# Side-chain variation in a minibinder against a halobacterial peroxiredoxin

The target was a thioredoxin-dependent peroxiredoxin from Halobacteria.

Target sequence: MTLDEGSDAPTVTAPNQDGEAVSLEFDEPTVVYFYPKDDTPGCTIEANQFQREYETYRDAGVDVYGVSRDDVDSHDSFCQQEGLEFDLLADPDAEIADAFDVELRDSGVTTRTTFFLADGEVKAVYESVDPDGHARDILLDALDDGLVSLPE

Starting minibinder sequence: PEELLRALRRLYRERPSRDVYNAIESVRLMVEEPDAAPGEDWVLRFFIRRYLGDDPRYEELRRLIREFIREYGQ

Computed backbone of the complex, before any changes:
Amino acid sequence: MTLDEGSDAPTVTAPNQDGEAVSLEFDEPTVVYFYPKDDTPGCTIEANQFQREYETYRDAGVDVYGVSRDDVDSHDSFCQQEGLEFDLLADPDAEIADAFDVELRDSGVTTRTTFFLADGEVKAVYESVDPDGHARDILLDALDDGLVSLPE
Amino acid sequence: PEELLRALRRLYRERPSRDVYNAIESVRLMVEEPDAAPGEDWVLRFFIRRYLGDDPRYEELRRLIREFIREYGQ
Repeated sequence: MTLDEGSDAPTVTAPNQDGEAVSLEFDEPTVVYFYPKDDTPGCTIEANQFQREYETYRDAGVDVYGVSRDDVDSHDSFCQQEGLEFDLLADPDAEIADAFDVELRDSGVTTRTTFFLADGEVKAVYESVDPDGHARDILLDALDDGLVSLPE
Repeated sequence: PEELLRALRRLYRERPSRDVYNAIESVRLMVEEPDAAPGEDWVLRFFIRRYLGDDPRYEELRRLIREFIREYGQ
């Protein structure tokens, strides 16, 4: 259903929570996590867990982007309320989700799917996982696989 | 789900917290808008694990939550 490990990474151009265009080719290590909807309890907890790990992500040279079909204004409010320092990308037409072959629910929201991308390629795919601990597990996997390293 | 919501709202009135608020909203969404927040039962498992723990004061609340997840989960 989703893109497989080893696939070429899609390119992305989308506005972030500030309305600024973000263009990604995924040459640098990047986590893109799809989530259903801003301001819901689960998505709030998930975003806060990514924020908790964000300094370590930056130390390892890994960018983080959250993606949902919410618009820029919703993302802006969500980022401000939760103190998120990473970008949320607005995908109201599901163009990013479609490029990554991420499944939509009947309501139109995306399913919880996470991609680790580097060197223009999908390096890892995580589907339907319990989000608790997910942000840390992704980073630990990348370190264990030698995809990234922490500075000494 | 009405009994669980009453118990959670009582807990919220006694000890207001974001964790209890999120648990209430998760229950409400799973009943009223199940497609809007898929997989929200993990929020309730998170609430048991991280907020309620094994504290015997919450034994009945944990039971109500587990029964709710069994009926409305996924």

All structures were computed, so every effect on binding is a prediction rather than a measurement.

## The binder helices and their connecting loop

The E25R/F46R mutant underperformed the starting design in silico. Binder Glu25 had rested against target Pro41, and binder Phe46 against target Ile45 and Asp132. The mutant could not be placed reliably, so its contacts were unknown. Arginine may have been a poor cover for the nonpolar proline and isoleucine. The starting design remained the template, meaning the best design so far and the basis of the next mutant.

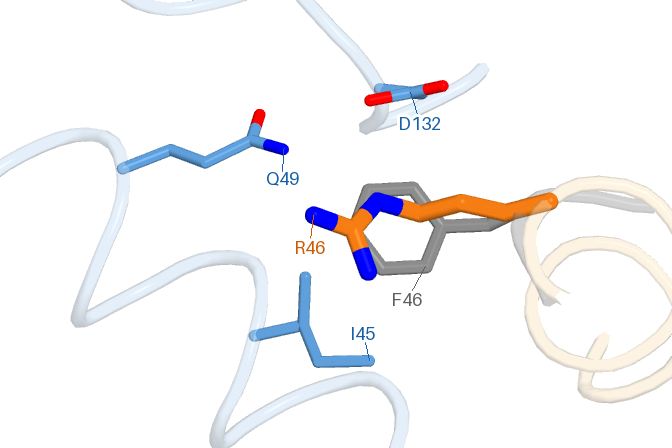
Binder mutation F46R is shown near target Ile45, Gln49 and Asp132, with the old side chain gray, the new one orange and target residues blue. The close-ups each come from a single predicted structure, whose polar contacts are dashed; the discussion ignores those that don't recur across predictions.

L29H/A36L/P38E outperformed the template in silico and replaced it. In the binder loop, Ala36 had only grazed the target, whereas Leu36 lay against target Lys37 and Val109, plausibly burying more nonpolar surface. Binder Glu38 gave up the proline's packing, but both new loop residues formed backbone hydrogen bonds to target Arg105, which also gained a salt bridge from binder Glu40. Binder His29 kept contact with target Thr40 but not Pro41.

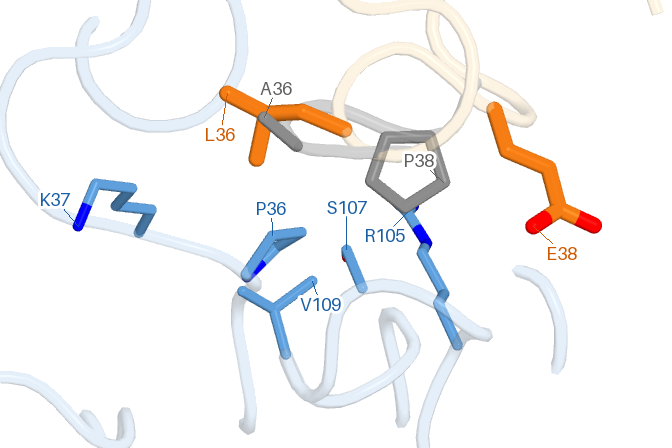
A36L and P38E are shown with target Pro36, Lys37, Arg105 and Val109.

H29L/E38P/R50E was predicted to diminish binding. The two reversions restored packing against target Pro41, Pro36 and Arg105, but the bonds from binder Leu36 and Glu40 to that arginine disappeared. R50E removed a salt bridge to target Asp132, as expected when an acid replaces a base. Either region could have accounted for the decline.

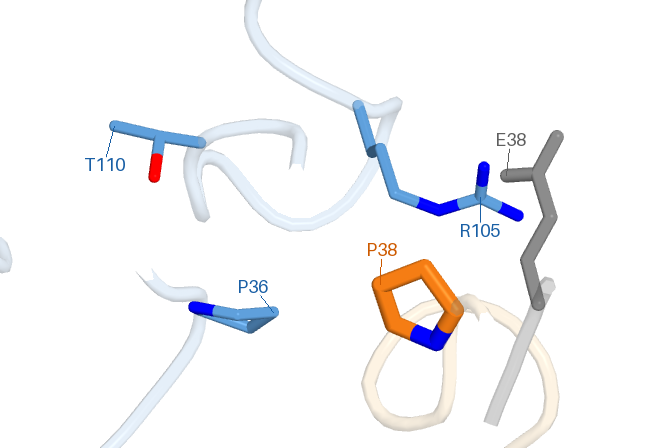
E38P is shown with target Pro36, Arg105 and Thr110.

The R18L/E38F/F46R mutant underperformed by a wide margin in silico and had no dependable bound arrangement. In the template, binder Arg18 paired with target Glu82, the binder Glu38 backbone bonded to target Arg105, and binder Phe46 covered target Ile45. Leucine could not supply that ion pair, and arginine at position 46 again accompanied a loss, though neither effect was isolated.

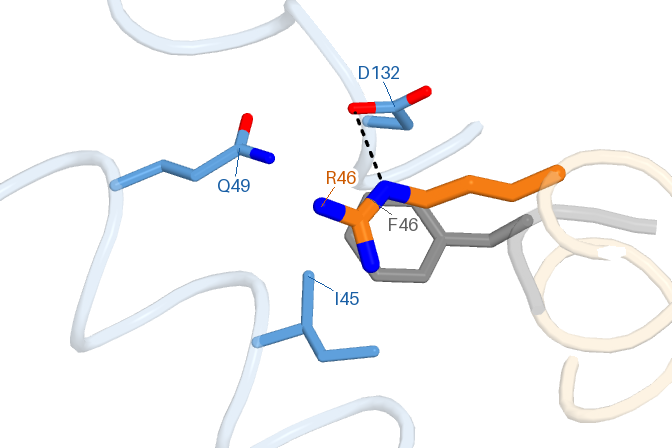
F46R appears beside target Ile45, Gln49 and Asp132.

Combining L36P, F46L and R50L was predicted to diminish binding sharply. Binder Pro36 kept a backbone bond to target Arg105 but lost the leucine's packing against target Lys37 and Val109. On binder helix 3, Leu46 no longer reached target Ile45, and Leu50 could not pair with target Asp132. New bonds from binder Asp35 to the target's Arg105–Ser107 loop apparently did not compensate.

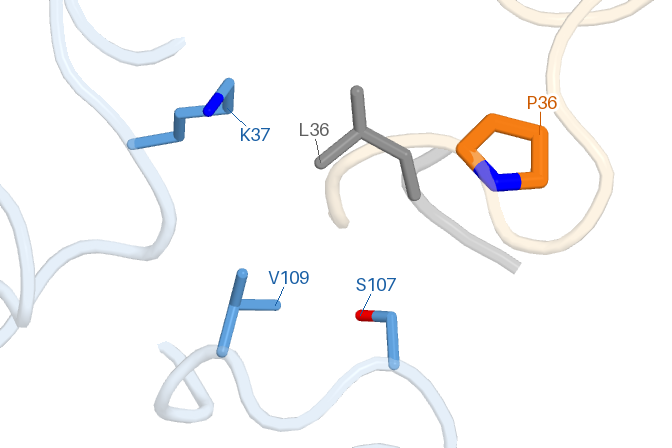
L36P is shown with target Lys37, Ser107 and Val109.

## The surface around target Pro41 and Ile45

N22V/E25M greatly underperformed the template in silico. Asn22 and Glu25, on binder helix 2, had both leaned on target Pro41, and the mutant yielded no trustworthy complex. Nonpolar side chains might have been expected to suit a proline, so the contacts left this result unexplained.

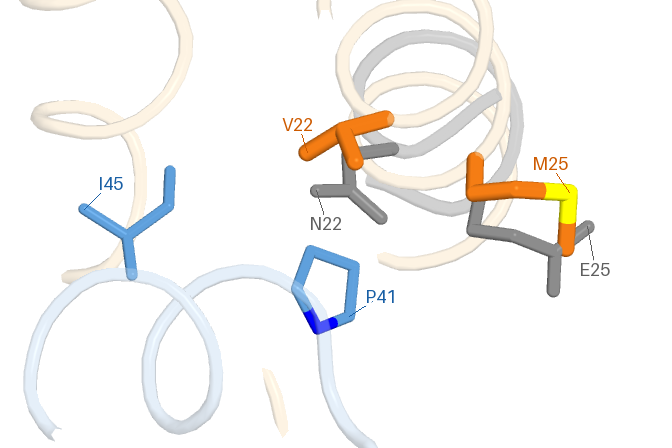
N22V and E25M are shown with target Pro41 and Ile45.

The R18Y/F46Y/R50K combination was predicted to diminish binding. Binder Tyr46 preserved the phenylalanine's contacts with target Ile45 and Asp132. Binder Tyr18, however, exchanged the salt bridge to target Glu82 for packing against target Thr44, and binder Lys50 found no stable partner despite its positive charge. The lost ion pairs may have outweighed new contacts around target Pro41 and Ile45.

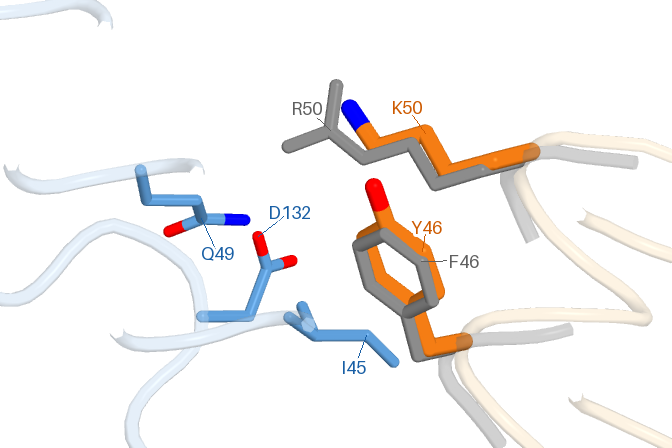
F46Y and R50K appear with target Ile45, Gln49 and Asp132.

## Target Arg105, Arg112 and the Pro131 patch

H29R/E38L/E40K underperformed severely in silico, and its position on the target was uncertain. Previously, binder His29 had touched target Thr40, and the binder Glu38 backbone had bonded to target Arg105. Binder Glu40 had formed salt bridges with target Arg105 and Arg112, so repulsion of the incoming lysine was a likely contributor.

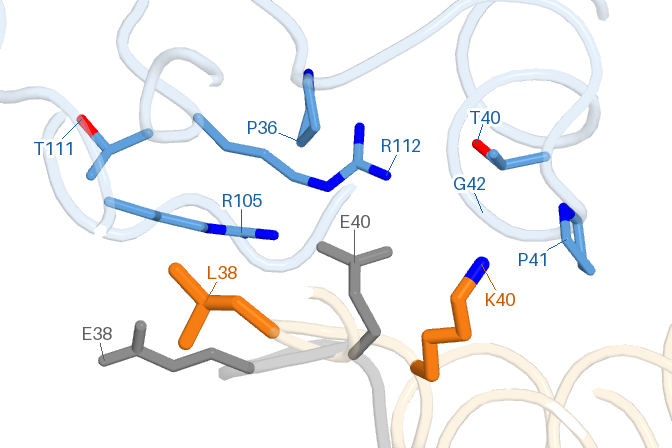
E40K and E38L are overlaid on the template's pose near target Gly42, Arg105 and Arg112.

Together, W42M and F46Y were predicted to diminish binding greatly, and no credible complex emerged. Binder Trp42 had spanned target Gly42, Ile45, Asp130 and Pro131, with binder Phe46 alongside on the same isoleucine. Because tyrosine had preserved the contacts of position 46 earlier, suspicion fell mainly on W42M. A flexible methionine offers much less flat surface than an indole ring.

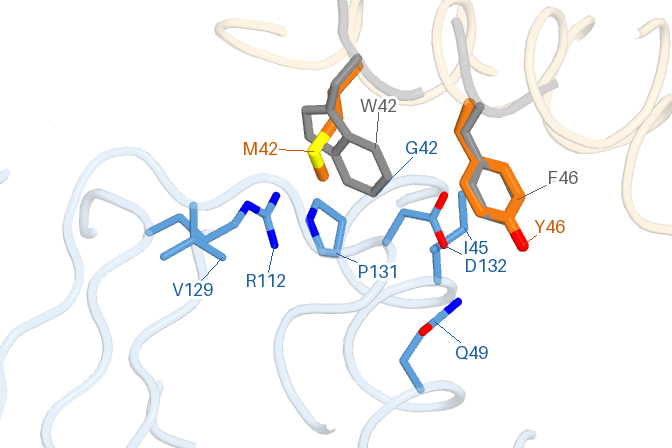
W42M and F46Y are shown with target Gly42, Ile45, Pro131 and Asp132.

S26T/E38K was predicted to boost binding and became the template. Binder Thr26, like the serine, only brushed target Pro41. Binder Lys38 kept the backbone bond to target Arg105 and now also packed against it, while binder Asp35 gained hydrogen bonds to target Arg105 and Ser107. A closer fit between the loops may have outweighed the losses, which included the salt bridge from binder Glu40 to target Arg105.

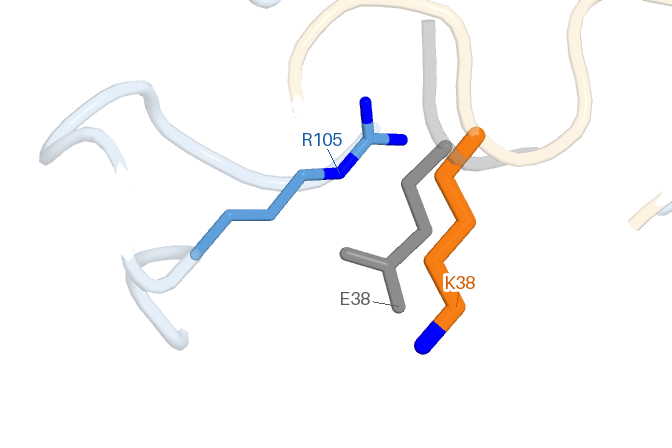
E38K is shown beside target Arg105.

The E25Y/D35Y/W42V mutant heavily underperformed this template in silico and could not be positioned with confidence. It altered binder Glu25 at target Pro41, binder Asp35 along the target's Arg105–Ser107 loop, and binder Trp42 over target Gly42 and Pro131. Valine was probably too small to replace the indole, and tyrosine may have been too bulky for the hydrogen-bonded loop.

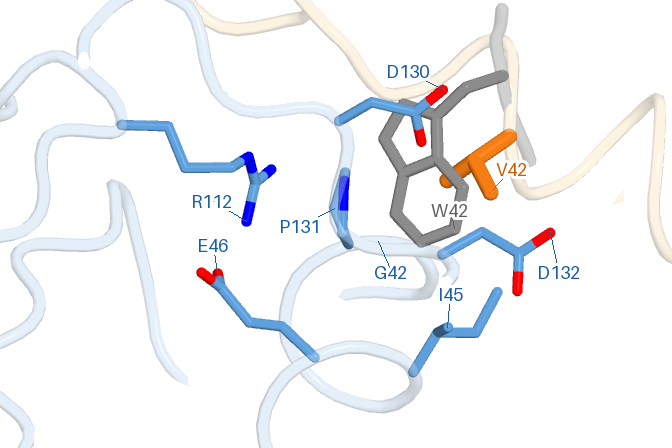
W42V appears with target Gly42, Ile45, Pro131 and Asp132.

N22I/K38Q/E40Y was predicted to diminish binding steeply, leaving the bound geometry unresolved. Binder Asn22 had contacted target Pro41, and binder Lys38 had lain along target Arg105. The clearest chemical cost was at binder position 40, where a neutral tyrosine could not maintain the salt bridge to target Arg112, although its share of the loss was unknown.

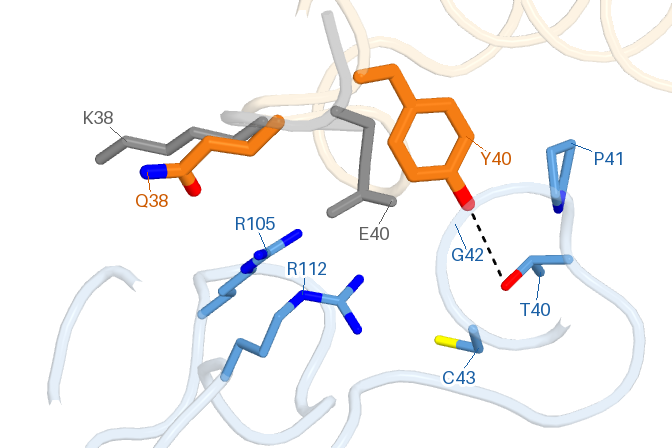
E40Y and K38Q are shown with target Pro41, Gly42, Arg105 and Arg112.

With K38S and R49Q, the binder underperformed in silico. Binder Ser38 retained the backbone bond to target Arg105 but lost the packing of the longer lysine. Binder Gln49 made no persistent contact where arginine had paired with target Asp132. Reduced packing, lost charge or both could have been responsible.

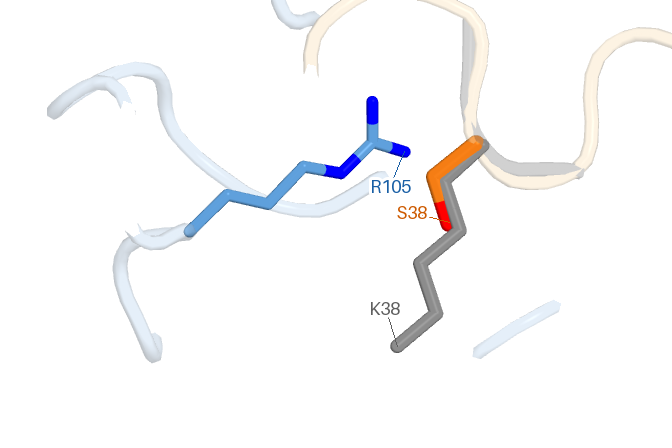
K38S is shown beside target Arg105.

## The target's Pro41–Ile45 segment and flanking loops

N22F/W42I/V43Q strongly underperformed in silico and gave no reliable binding mode. Binder Asn22 had met target Pro41, while binder Trp42 and Val43 had both covered target Ile45. Shrinking the tryptophan and making its neighbor polar probably weakened this hydrophobic cluster.

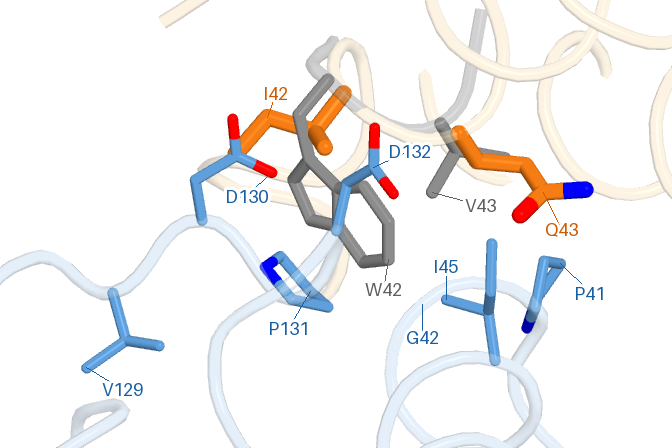
W42I and V43Q appear with target Pro41, Gly42, Ile45 and Pro131.

N22L/T26L left predicted binding essentially unchanged, and the template was retained. Binder Leu22 reached target Thr44 as well as Pro41, and binder Leu26 turned a glancing contact with that proline into full packing. Binder His29 and Leu36 also engaged target Thr40, while binder Asp35 lost its packing against target Asp106. The contacts did not explain why the added packing brought no benefit.

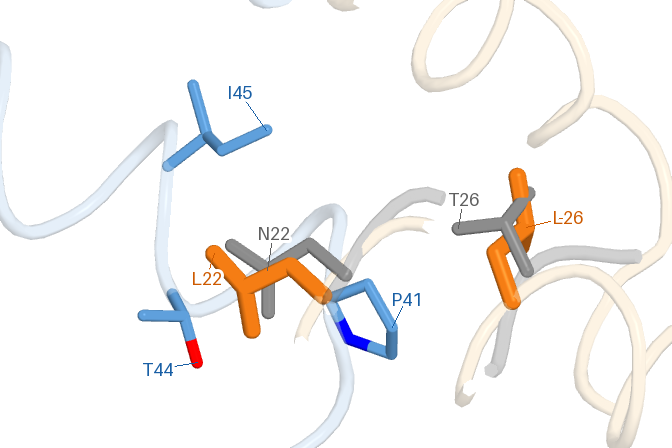
N22L and T26L are shown with target Pro41, Thr44 and Ile45.

The E40I/W42R pair was predicted to diminish binding drastically, with no well-defined complex. E40I removed the acid that had paired with target Arg112, and W42R replaced the ring covering target Gly42, Ile45 and Pro131. Both changes also made the binder more positive near that target arginine, which may have compounded the loss of packing.

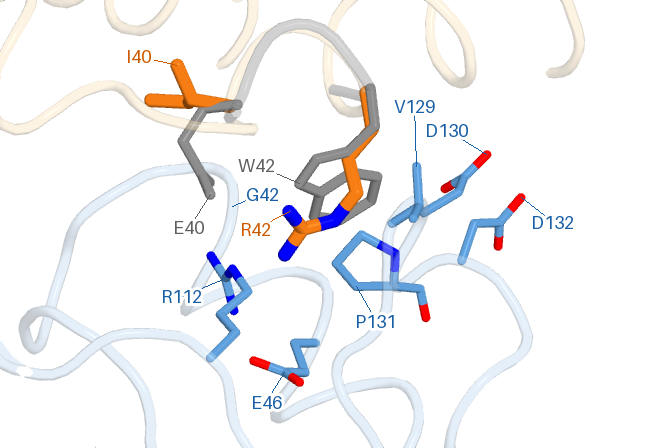
W42R and E40I are overlaid on the template's pose near target Gly42, Arg112 and Pro131.

N22G/L36A/E40M underperformed by a large margin in silico, and its contacts could not be assigned. Glycine removed the binder side chain that had met target Pro41, alanine shortened the one touching target Lys37, and methionine offered no charge to target Arg112. As in the earlier mutants lacking binder Glu40, loss of that salt bridge was a plausible cause.

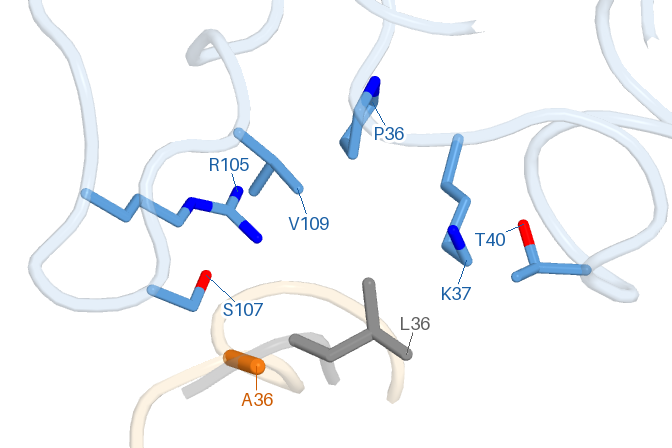
L36A is overlaid on the template's pose near target Lys37, Arg105 and Val109.

N22H/H29L/K38R outperformed the template in silico and was carried forward. Binder His22 added target Thr44 to the existing Pro41 contact, and binder Leu29 settled against target Thr40, which histidine had only skimmed. Binder Arg38 kept the backbone bond and packing with target Arg105 despite their like charges. Fuller coverage by helix 2 may have helped, although similar contacts had not improved N22L/T26L.

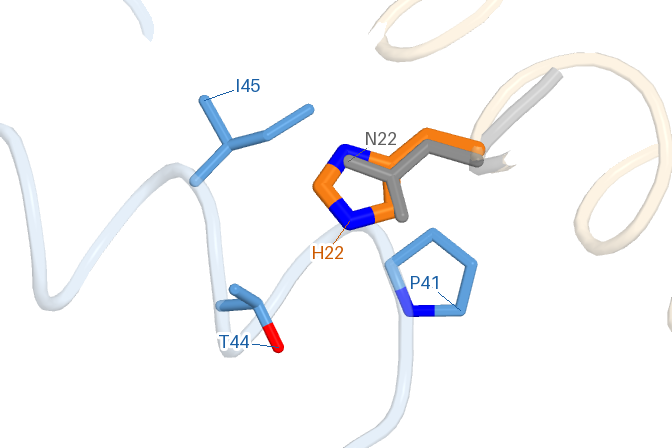
N22H is shown with target Pro41, Thr44 and Ile45.

H22A/R38W/R49K performed on a par with the template in silico and was not adopted. Binder Ala22 lost most of the histidine's contact, and binder Glu25 no longer lay against target Pro41. However, binder Trp38 preserved the interactions with target Arg105 without a like charge, and binder Lys49 kept the salt bridge to target Asp132. The mutations may have been individually mild or mutually offsetting.

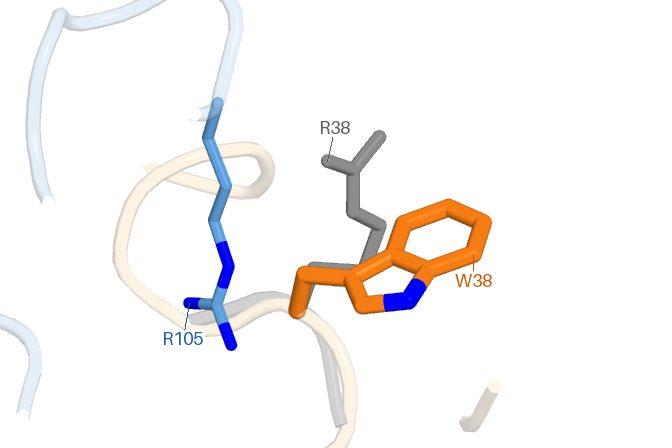
R38W is shown beside target Arg105.

## The interface as a whole

The best design differed from the start by N22H, S26T, A36L and P38R, with Leu29 restored. It far outperformed the starting design in silico, and its interface was predicted with confidence.

Final minibinder sequence: PEELLRALRRLYRERPSRDVYHAIETVRLMVEEPDLARGEDWVLRFFIRRYLGDDPRYEELRRLIREFIREYGQ

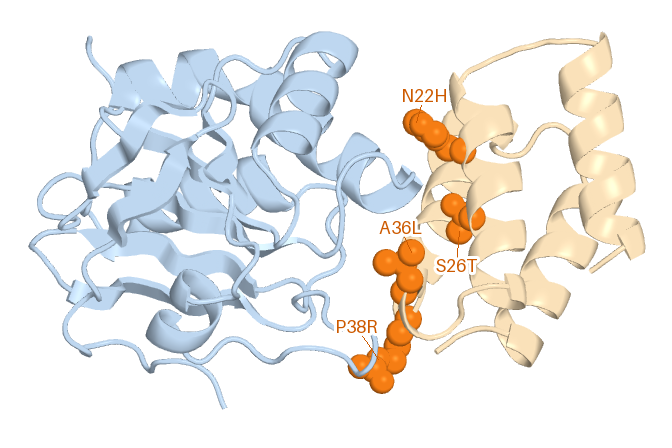
The whole final complex is shown with the target pale blue, the binder pale orange and the side chains that differ from the start as orange spheres.

Because every mutant carried several mutations, preferences at single positions remained inferences. On binder helix 3, the predictions favored an acid at position 40 for target Arg112 and tryptophan at 42 across target Gly42, Ile45 and Pro131. Every mutant that replaced either fared far worse. Nonpolar binder Val43 and aromatic Phe46 completed the cover over target Ile45. Around this core, basic binder residues were favored opposite target acids: Arg18 for Glu82, and Arg49 and Arg50 for Asp132. Lysine kept the salt bridge at position 49 but not at 50.

In the binder loop, the predictions favored Asp35 for hydrogen bonding to the target's Arg105–Ser107 segment, and leucine at 36 against target Lys37 and Val109. Position 38 suited a long or broad side chain, such as lysine, arginine or tryptophan, that could lie along target Arg105. On binder helix 2, His22, Glu25 and Leu29 covered target Thr40, Pro41 and Thr44, although extra hydrophobicity there brought no consistent gain.

The predictions argued against replacing binder Trp42, neutralizing or reversing Glu40, putting arginine or leucine at 46, putting alanine or proline at 36, and giving up the salt bridges that flanked the nonpolar core.